# Designing a helical minibinder against a Lachnospiraceae DUF1934 protein

The site on this DUF1934 domain-containing protein from Lachnospiraceae posed a problem of mixed chemistry. Its strands offered methionines, leucines and aromatic rings interspersed with polar groups, while the surrounding loops carried both acidic clusters and exposed hydrophobic residues. A binder had to cover the greasy surfaces without leaving polar atoms buried and unpartnered.

Target sequence: MKENVLISITGRHLTDEDENTIETKQPGKYAYFRGKHIIRYEEYPELEDDVPPIAVPCMLKLDANNVVLTKKGDTPMKMHFSPGISHNTLYQTPIGALPLSIDTTHLEMIENDNEIRVELSYSLNMNGSPVSECTMSILVQ

Starting binder sequence: MSKKLRKKLKKLVKEIAKNLEPLKKIVYKMAKKYKGKKSGPRDKKFLKDLAEVLDDPKLSPLEIGYKIIRVQTKHLFEYFFPLQR

Predicted starting complex, target first:
Amino acid sequence: MKENVLISITGRHLTDEDENTIETKQPGKYAYFRGKHIIRYEEYPELEDDVPPIAVPCMLKLDANNVVLTKKGDTPMKMHFSPGISHNTLYQTPIGALPLSIDTTHLEMIENDNEIRVELSYSLNMNGSPVSECTMSILVQ
Amino acid sequence: MSKKLRKKLKKLVKEIAKNLEPLKKIVYKMAKKYKGKKSGPRDKKFLKDLAEVLDDPKLSPLEIGYKIIRVQTKHLFEYFFPLQR
């Protein structure tokens, strides 16, 4: 893998009424360290129409059994995906912190010299109740 | 498939439905606080959508609870998969 990469992430979630899909695509920096693929990139979420976006530093750490996505910025958060392990995190909102857990039901990683592909399936739970069934596809090339 | 997920949410929905008045107070307070900010359109929309659900006279407390969960879930999804400019 080269140091300068393109990161494509497709997220899909199902709720009791809706299905949503969003794709993001941005440049990033790749490194391999102690058995992990480490990808650093920035996101530029929309702000008010006349306000320039502010960079949110992100990091993706990949191995055969783990996907860890960390975002900094105003509402920092870490999501850890690992089959058979429930991972807890807090999601900060304007009205308070929401305890979340992530139950990963499928993780597949395929890698070669030029790319890494990851397919995830997981459930999001709020206070022990499942609120969404989700998939995430990651391509680093 | 949505009916299965809706059944699994019943305990959480009942808990939200029991606590609507405290939730209204914090939502209205934060919506007022955020009204003048030039950044955070995702948070402004989140607060607006919550207030609209809480103020809808046609909704039962349980219906409000389900819709609150949907607003929260959408806010989380847009955090991890943001629209970018």
């Amino acid at each position: 893998m080269k140091e300068n990469v393109l990161i494509s992430i497709t997220g899909r979630h199902l709720t009791d009424e809706d299905e949503n899909t969003i794709e993001t695509k941005q440049p990033g920096k790749y490194a391999y360290f102690r058995g992990k693929h480490i990808i650093r990139y920035e996101e530029y979420p929309e702000l008010e129409d006349d306000v320039p976006p502010i960079a949110v530093p992100c990091m993706l750490k990949l191995d055969a059994n783990n996907v860890v996505l960390t975002k900094k910025g105003d509402t920092p958060m870490k999501m850890h995906f690992s089959p058979g392990i429930s991972h807890n995190t807090l999601y900060q909102t304007p009205i308070g912190a929401l305890p979340l857990s992530i139950d990963t039901t499928h993780l597949e990683m395929i890698e070669n010299d030029n790319e890494i592909r990851v397919e995830l399936s997981y459930s999001l739970n709020m206070n022990g109740s499942p609120v969404s069934e989700c998939t995430m596809s990651i391509l680093v090339q | 498939m949505s009916k299965k997920l809706r059944k699994k949410l019943k305990k959480l929905v009942k808990e939200i439905a029991k606590n609507l008045e405290p939730l209204k107070k914090i939502v209205y307070k934060m919506a007022k606080k955020y009204k003048g900010k030039k950044s955070g359109p995702r948070d402004k929309k989140f607060l607006k959508d919550l207030a609209e659900v809480l103020d809808d006279p046609k909704l039962s407390p349980l219906e409000i609870g389900y819709k609150i969960i949907r607003v929260q879930t959408k806010h989380l999804f847009e955090y991890f998969f943001p629209l970018q400019r």

All structures and outcomes here were computational predictions, and no binding was measured experimentally.

The 85-residue binder had three helices. The first lay against target Pro130 and Val131 and, farther along, Pro94 and Ile95, which the second helix also touched. The third set hydrophobic side chains against the strands and ended in a tail running beside target Glu43 to Glu46. At each step, a script made substitutions in the incumbent, the best design so far, and the variant was compared with it.

## Step 1: H75F

Binder His75, in the third helix, touched target Tyr91 and Thr93 and hydrogen-bonded to Tyr91 through both side chain and backbone. With phenylalanine there, the design underperformed in silico and was dropped. The new ring reached target Pro94 and kept the backbone bond, but could not make the side-chain bond, which may have mattered in this version of the interface.

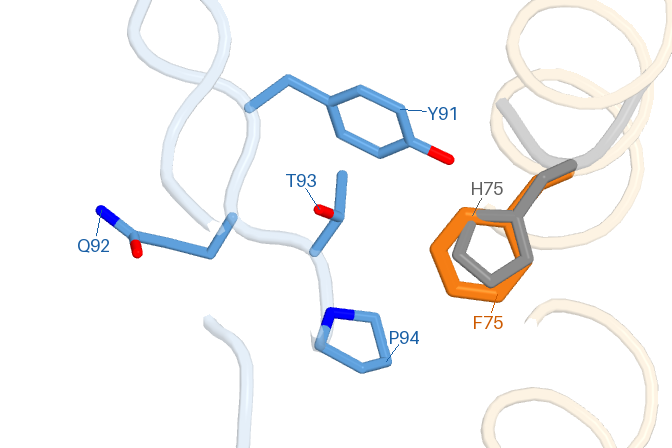
H75F beside target Tyr91, Gln92, Thr93 and Pro94, with the old side chain in gray, the new one in orange and target residues in blue. These views use one predicted model apiece and draw its polar contacts as dashes; the text follows the consensus of the predictions, so the two can differ.

## Step 2: K38Y and F80W

Binder Lys38, in the loop after the first helix, only grazed target Glu48 and Val51, while Phe80, ending the third helix, lay against target Leu69, Lys71, Met77 and Met79. The pair underperformed in silico. Tyr38 reached target Thr75, Thr93 and Pro94, and Trp80 added Lys78 to the old contacts, but binder Phe77 lost target Gly11, Arg12 and Asn20. The extra bulk may have shifted the helix, though neither substitution could be blamed from this step alone.

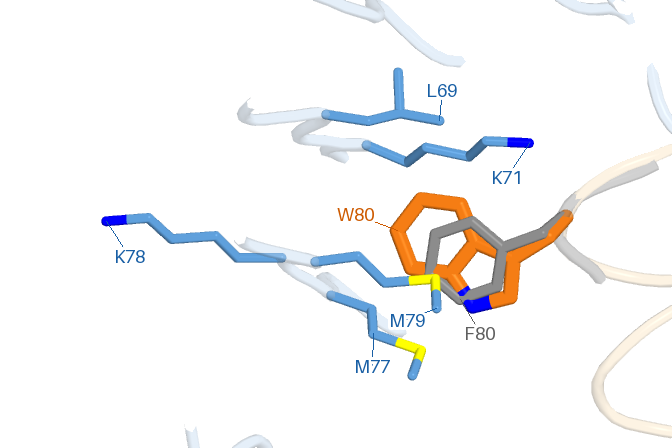
F80W with target Leu69, Lys71, Met77, Lys78 and Met79.

## Step 3: Q72M and F80I

Binder Gln72, in the third helix, touched target Leu98, and was replaced together with Phe80 and its methionine-facing ring. In silico, the variant matched the incumbent, which stayed. Met72 met target Met126 instead, while Ile80 kept only Met79 and the backbone bond to Lys71. An aromatic ring at 80 seemed dispensable, unless Met72 had compensated for it.

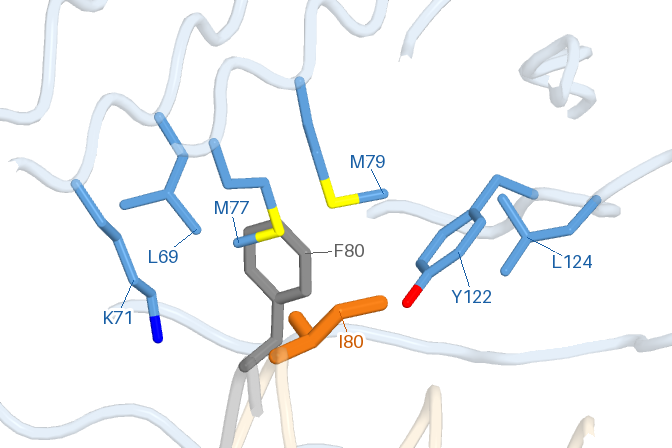
F80I among target Leu69, Lys71, Met77, Met79, Tyr122 and Leu124.

## Step 4: K38Y

Here binder Lys38, at the fringe of target Glu48 and Val51, was changed alone. The result underperformed in silico, and Tyr38 found no lasting partner. Losing a positive charge near an acidic loop was a plausible cost, and this substitution could have accounted for step 2 without any harm from Trp80.

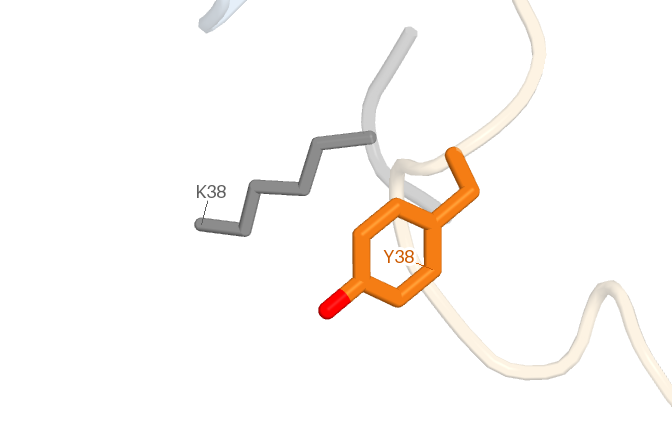
K38Y with the old binder laid onto the new pose and no target residue near enough to draw.

## Step 5: R85Y

The binder's terminal residue, Arg85, rested against target Glu46. Tyrosine made no appreciable difference in silico and was not kept. It traded that contact for a backbone hydrogen bond with target Tyr44, suggesting that the main chain could hold the tail without a positive charge here.

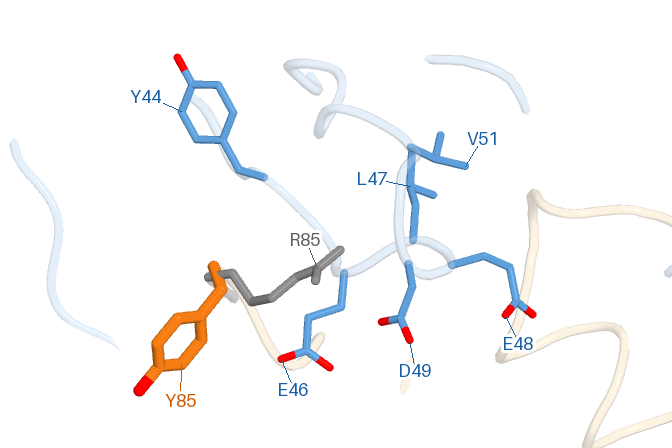
R85Y near target Tyr44, Glu46, Leu47, Glu48, Asp49 and Val51.

## Step 6: Y34V

Binder Tyr34, late in the first helix, leaned on target Pro94. The valine variant underperformed in silico. Val34 made no persistent contact, probably because it was too short to replace an aromatic face against the proline ring.

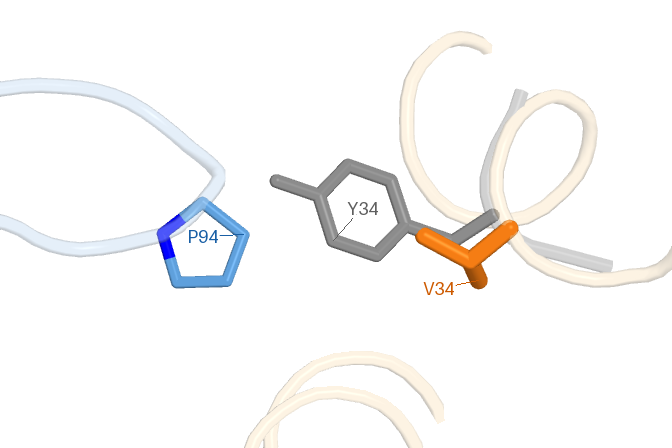
Y34V beside target Pro94.

## Step 7: F80E and L83K

Binder Phe80 lay among target Leu69, Lys71, Met77 and Met79, while Leu83, in the tail, touched target Glu46 and paired with its backbone. Together these substitutions outperformed the incumbent in silico, and both were carried forward.

Glu80 kept Met79 and the backbone bond to Lys71, and formed new hydrogen bonds to target His13 and Tyr122. The apparently greasy pocket thus held polar partners that phenylalanine, tryptophan and isoleucine could not satisfy. Lys83 kept leucine's contacts and brought a positive charge beside an acidic loop. Glu80 offered the more visible explanation, but the two were never separated.

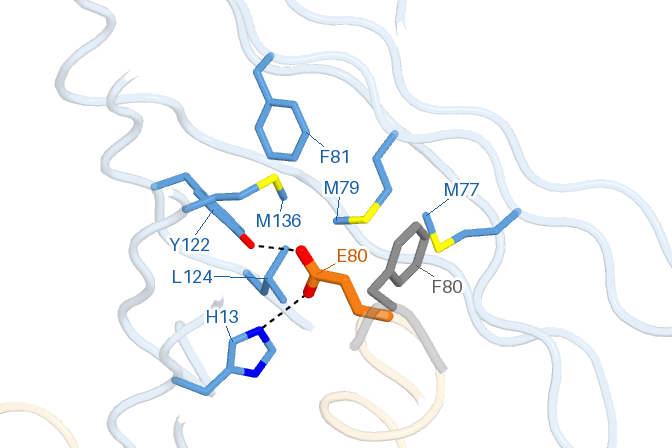
F80E among target His13, Met77, Met79, Phe81, Tyr122, Leu124 and Met136.

## Step 8: R85Q

In the new incumbent, binder Arg85 paired with the backbone of target Tyr44 and touched Pro53. Glutamine performed comparably in silico and was not adopted. It preserved both interactions and added target Glu46, again suggesting little dependence on this side chain.

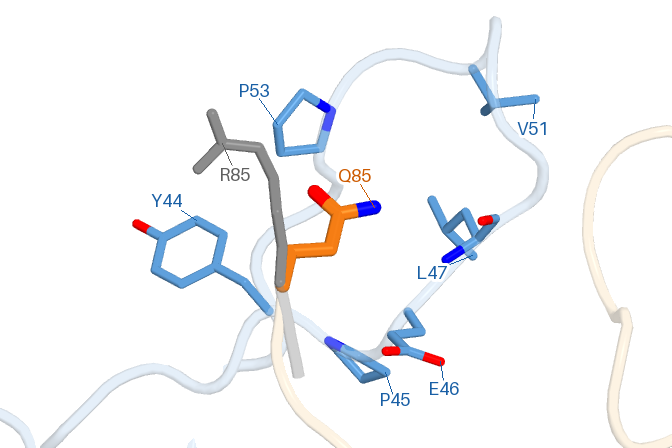
R85Q with target Tyr44, Pro45, Glu46, Leu47, Val51 and Pro53.

## Step 9: K38H and F46A

Binder Lys38 skirted target Glu48 and Val51, while Phe46, in the second helix, covered target Thr93, Pro94 and Ile95. The double variant underperformed in silico. His38 had no stable partner, Ala46 retained only Pro94, and binder Met30 lost its contact with that proline. Reduced charge at 38, thinner hydrophobic cover at 46, or both could have been responsible.

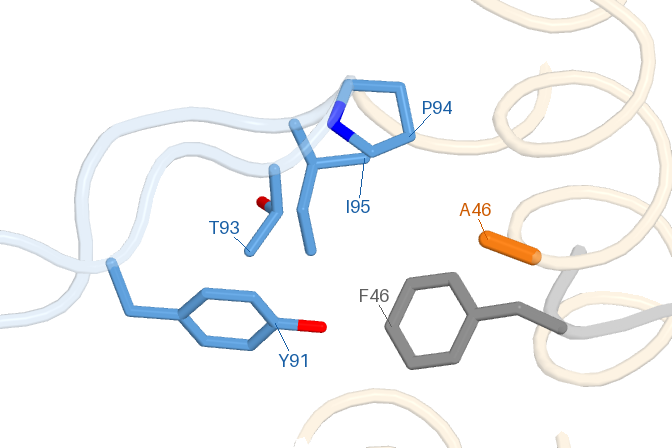
F46A facing target Tyr91, Thr93, Pro94 and Ile95.

## Step 10: G40Y

Binder Gly40, just before the second helix, made only glancing contact with target Glu46 and Leu47. Tyrosine outperformed it in silico, and this variant became the incumbent.

The ring settled against target Pro45 and Leu47. Nearby, binder Ser39 gained a backbone hydrogen bond with target Glu48, and binder Arg42 a hydrogen bond to target Thr75. The likely benefit was covering nonpolar surface within the acidic loop that glycine had left bare. Unlike tyrosine at 38, this ring had a ready surface to lie on.

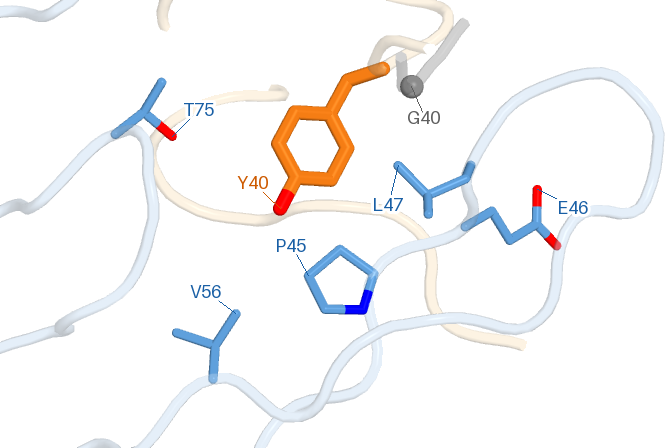
G40Y with target Pro45, Glu46, Leu47, Val56 and Thr75.

## Step 11: F46P

Binder Phe46, still spanning target Thr93 to Ile95, was next changed alone. Proline underperformed in silico. Like alanine, it touched only Pro94, and binder residues 38 to 40 also lost contacts, including that of Tyr40 with target Pro45. Beyond removing the aromatic surface, proline may have distorted the helix and the loop before it.

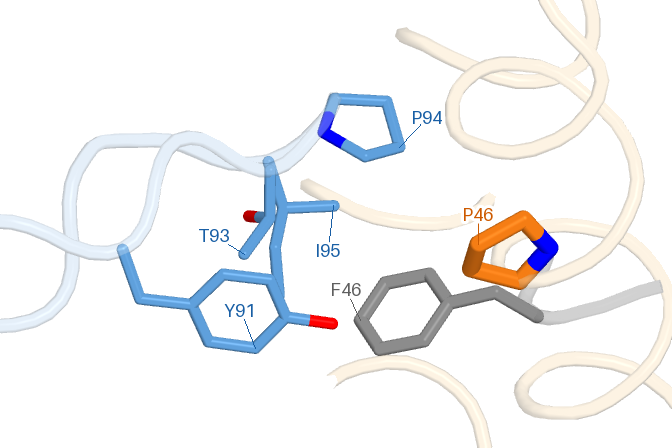
F46P beside target Tyr91, Thr93, Pro94 and Ile95.

## Step 12: T73A and R85Q

Binder Thr73, in the third helix, touched target Thr15 and Val131, and Arg85 lay along target Tyr44 and Pro53. The combination drew level in silico, leaving the incumbent in place. Ala73 kept Thr15 but lost Val131, and Gln85 behaved as before. The threonine's extra reach apparently contributed little.

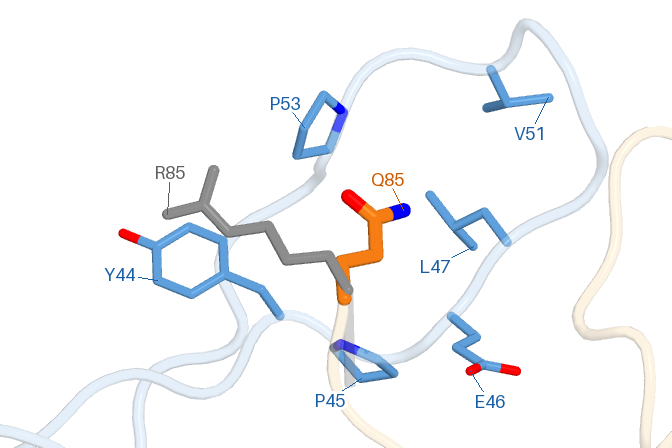
R85Q near target Tyr44, Pro45, Glu46, Leu47, Val51 and Pro53.

## Step 13: S39G

Binder Ser39 held target Glu48 through a bond between their backbones. Glycine neither outperformed nor underperformed it in silico, and serine stayed. The bond survived, as one needing no side chain could, and binder Lys38 gained a salt bridge to target Asp50 without evident benefit.

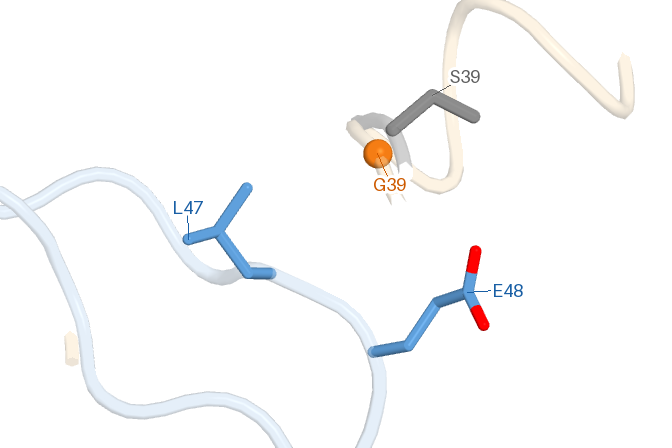
S39G alongside target Leu47 and Glu48.

## Step 14: K74N

Binder Lys74, in the third helix, formed a salt bridge with target Asp18. The asparagine variant tied in silico and was set aside. Asn74 merely brushed target Asp18 and Asn20, while binder Arg70 regained a salt bridge to target Glu17. Charge pairs along this loop may have been interchangeable, or weakened by competition with water.

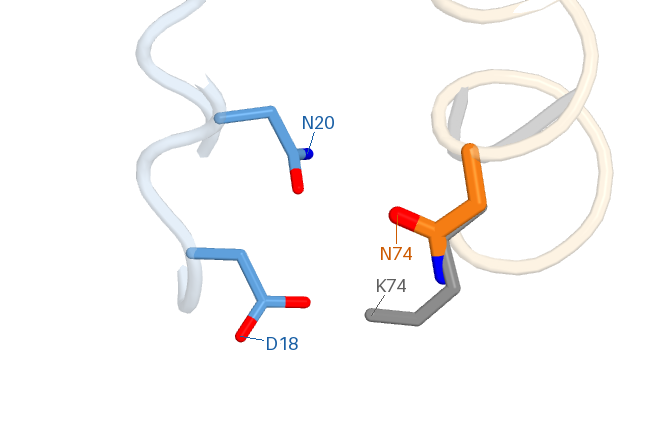
K74N near target Asp18 and Asn20.

## Step 15: L5K and H75F

Binder Leu5, early in the first helix, touched target Thr15, Pro130 and Val131, while His75 hydrogen-bonded to target Tyr91 and touched Thr93. Changing both left performance in silico about the same, and neither was kept. Lys5 retained Pro130 and formed a salt bridge with target Glu133, while Phe75 lay along target Gln92 to Pro94. The penalty of step 1 did not recur, so the histidine's value seemed to depend on the rest of the binder.

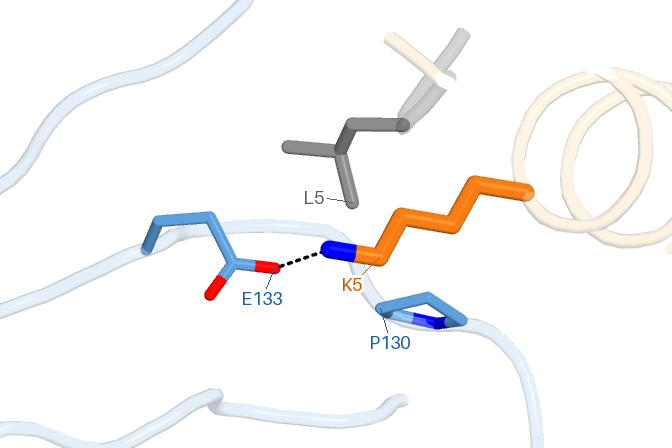
L5K with target Pro130 and Glu133, the old binder laid onto the new pose.

## Step 16: F46W

Tryptophan replaced binder Phe46 over target Thr93, Pro94 and Ile95. This variant underperformed in silico by a wide margin. Trp46 reached target Tyr91 but lost Ile95, while binder Met30 lost Ile95 and binder Tyr34 lost Pro94. The larger ring probably pried its neighbors off the loop. Together with the smaller replacements, this pointed to a space closely fitted to phenylalanine.

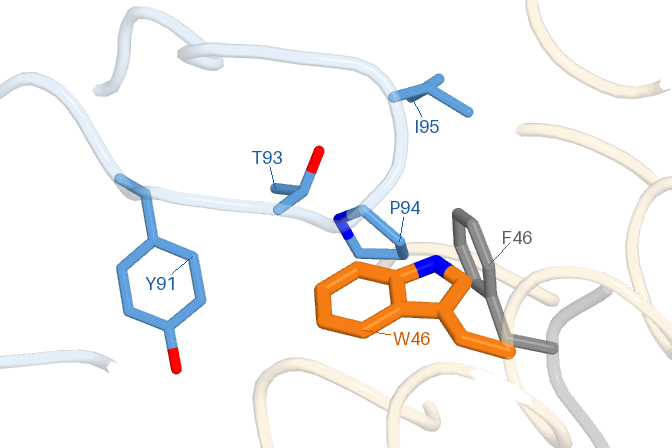
F46W against target Tyr91, Thr93, Pro94 and Ile95.

## Step 17: R85Q

Binder Arg85, beside target Tyr44 and Pro53, was again exchanged for glutamine, this time alone on the Tyr40 background. The two were on a par in silico, so arginine remained. Gln85 added contact with target Glu46 and a hydrogen bond to the backbone of Pro45, but such gains probably counted for little at a mobile chain end.

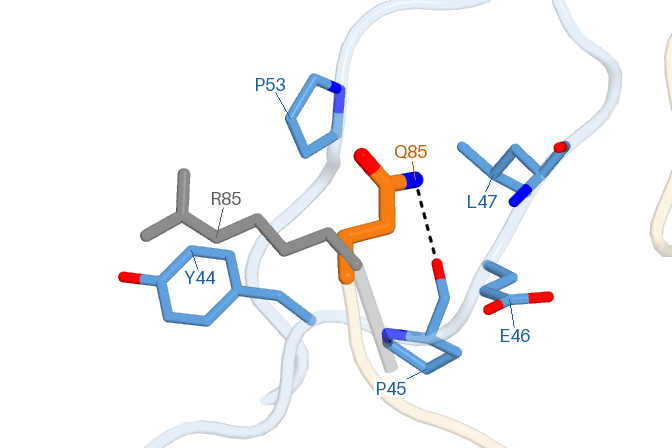
R85Q with target Tyr44, Pro45, Glu46, Leu47 and Pro53.

## Step 18: P41K

Binder Pro41 opened the second helix against target Leu47 and Glu48. Lysine brought no real change in silico and was not retained. It kept those contacts and added a backbone bond with target Glu46 and a salt bridge to Asp49. The contacts did not explain why this yielded no gain.

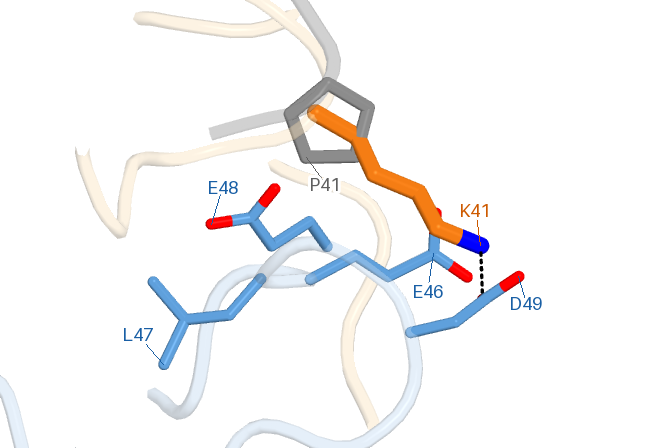
P41K beside target Glu46, Leu47, Glu48 and Asp49.

## Step 19: L5K

Binder Leu5, against target Thr15, Pro130 and Val131, was now changed by itself. The variant held even in silico, and the incumbent stood. Lys5 again gave up Thr15 and Val131 for a salt bridge to target Glu133, apparently an equal trade. That made it unlikely that Lys5 had masked a cost of Phe75 in step 15.

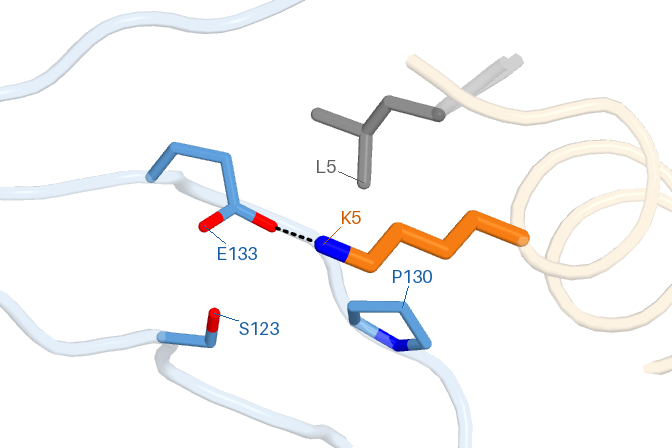
L5K near target Ser123, Pro130 and Glu133, with the old binder laid onto the new pose.

## The resulting design

The best design overall came from step 10 and carried G40Y, F80E and L83K. It outperformed the starting binder in silico, and its interface was predicted with confidence.

Final binder sequence: MSKKLRKKLKKLVKEIAKNLEPLKKIVYKMAKKYKGKKSYPRDKKFLKDLAEVLDDPKLSPLEIGYKIIRVQTKHLFEYEFPKQR

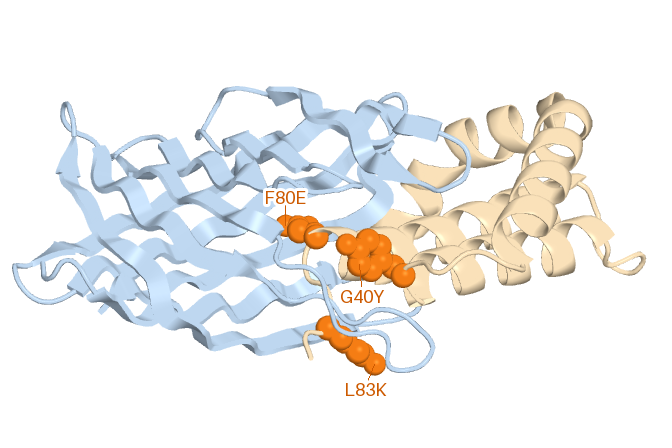
The whole final complex, with the target in pale blue, the binder in pale orange and side chains that differ from the start as orange spheres.

## What this target wants from a binder

The predictions favored well-fitted aromatic cover on the target's loops: binder Phe46 over target Thr93 to Ile95, binder Tyr34 on target Pro94, and binder Tyr40 against target Pro45 and Leu47. On the strands, binder Leu76, Phe77, Tyr79 and Phe81 formed a largely hydrophobic core in the models, though substitutions there went untested. Within that core, the predictions favored glutamate at binder position 80, bonded to target His13 and Tyr122, in combination with lysine at 83 beside target Glu46.

They disfavored shrinking or enlarging binder Phe46, shortening Tyr34, and replacing Lys38 with tyrosine near the acidic loop. His75 was the safer choice beside target Tyr91, although its advantage depended on context. Binder positions 5, 39, 41, 73, 74 and 85 tolerated the replacements tried, and extra salt bridges at the rim did not by themselves improve predicted binding.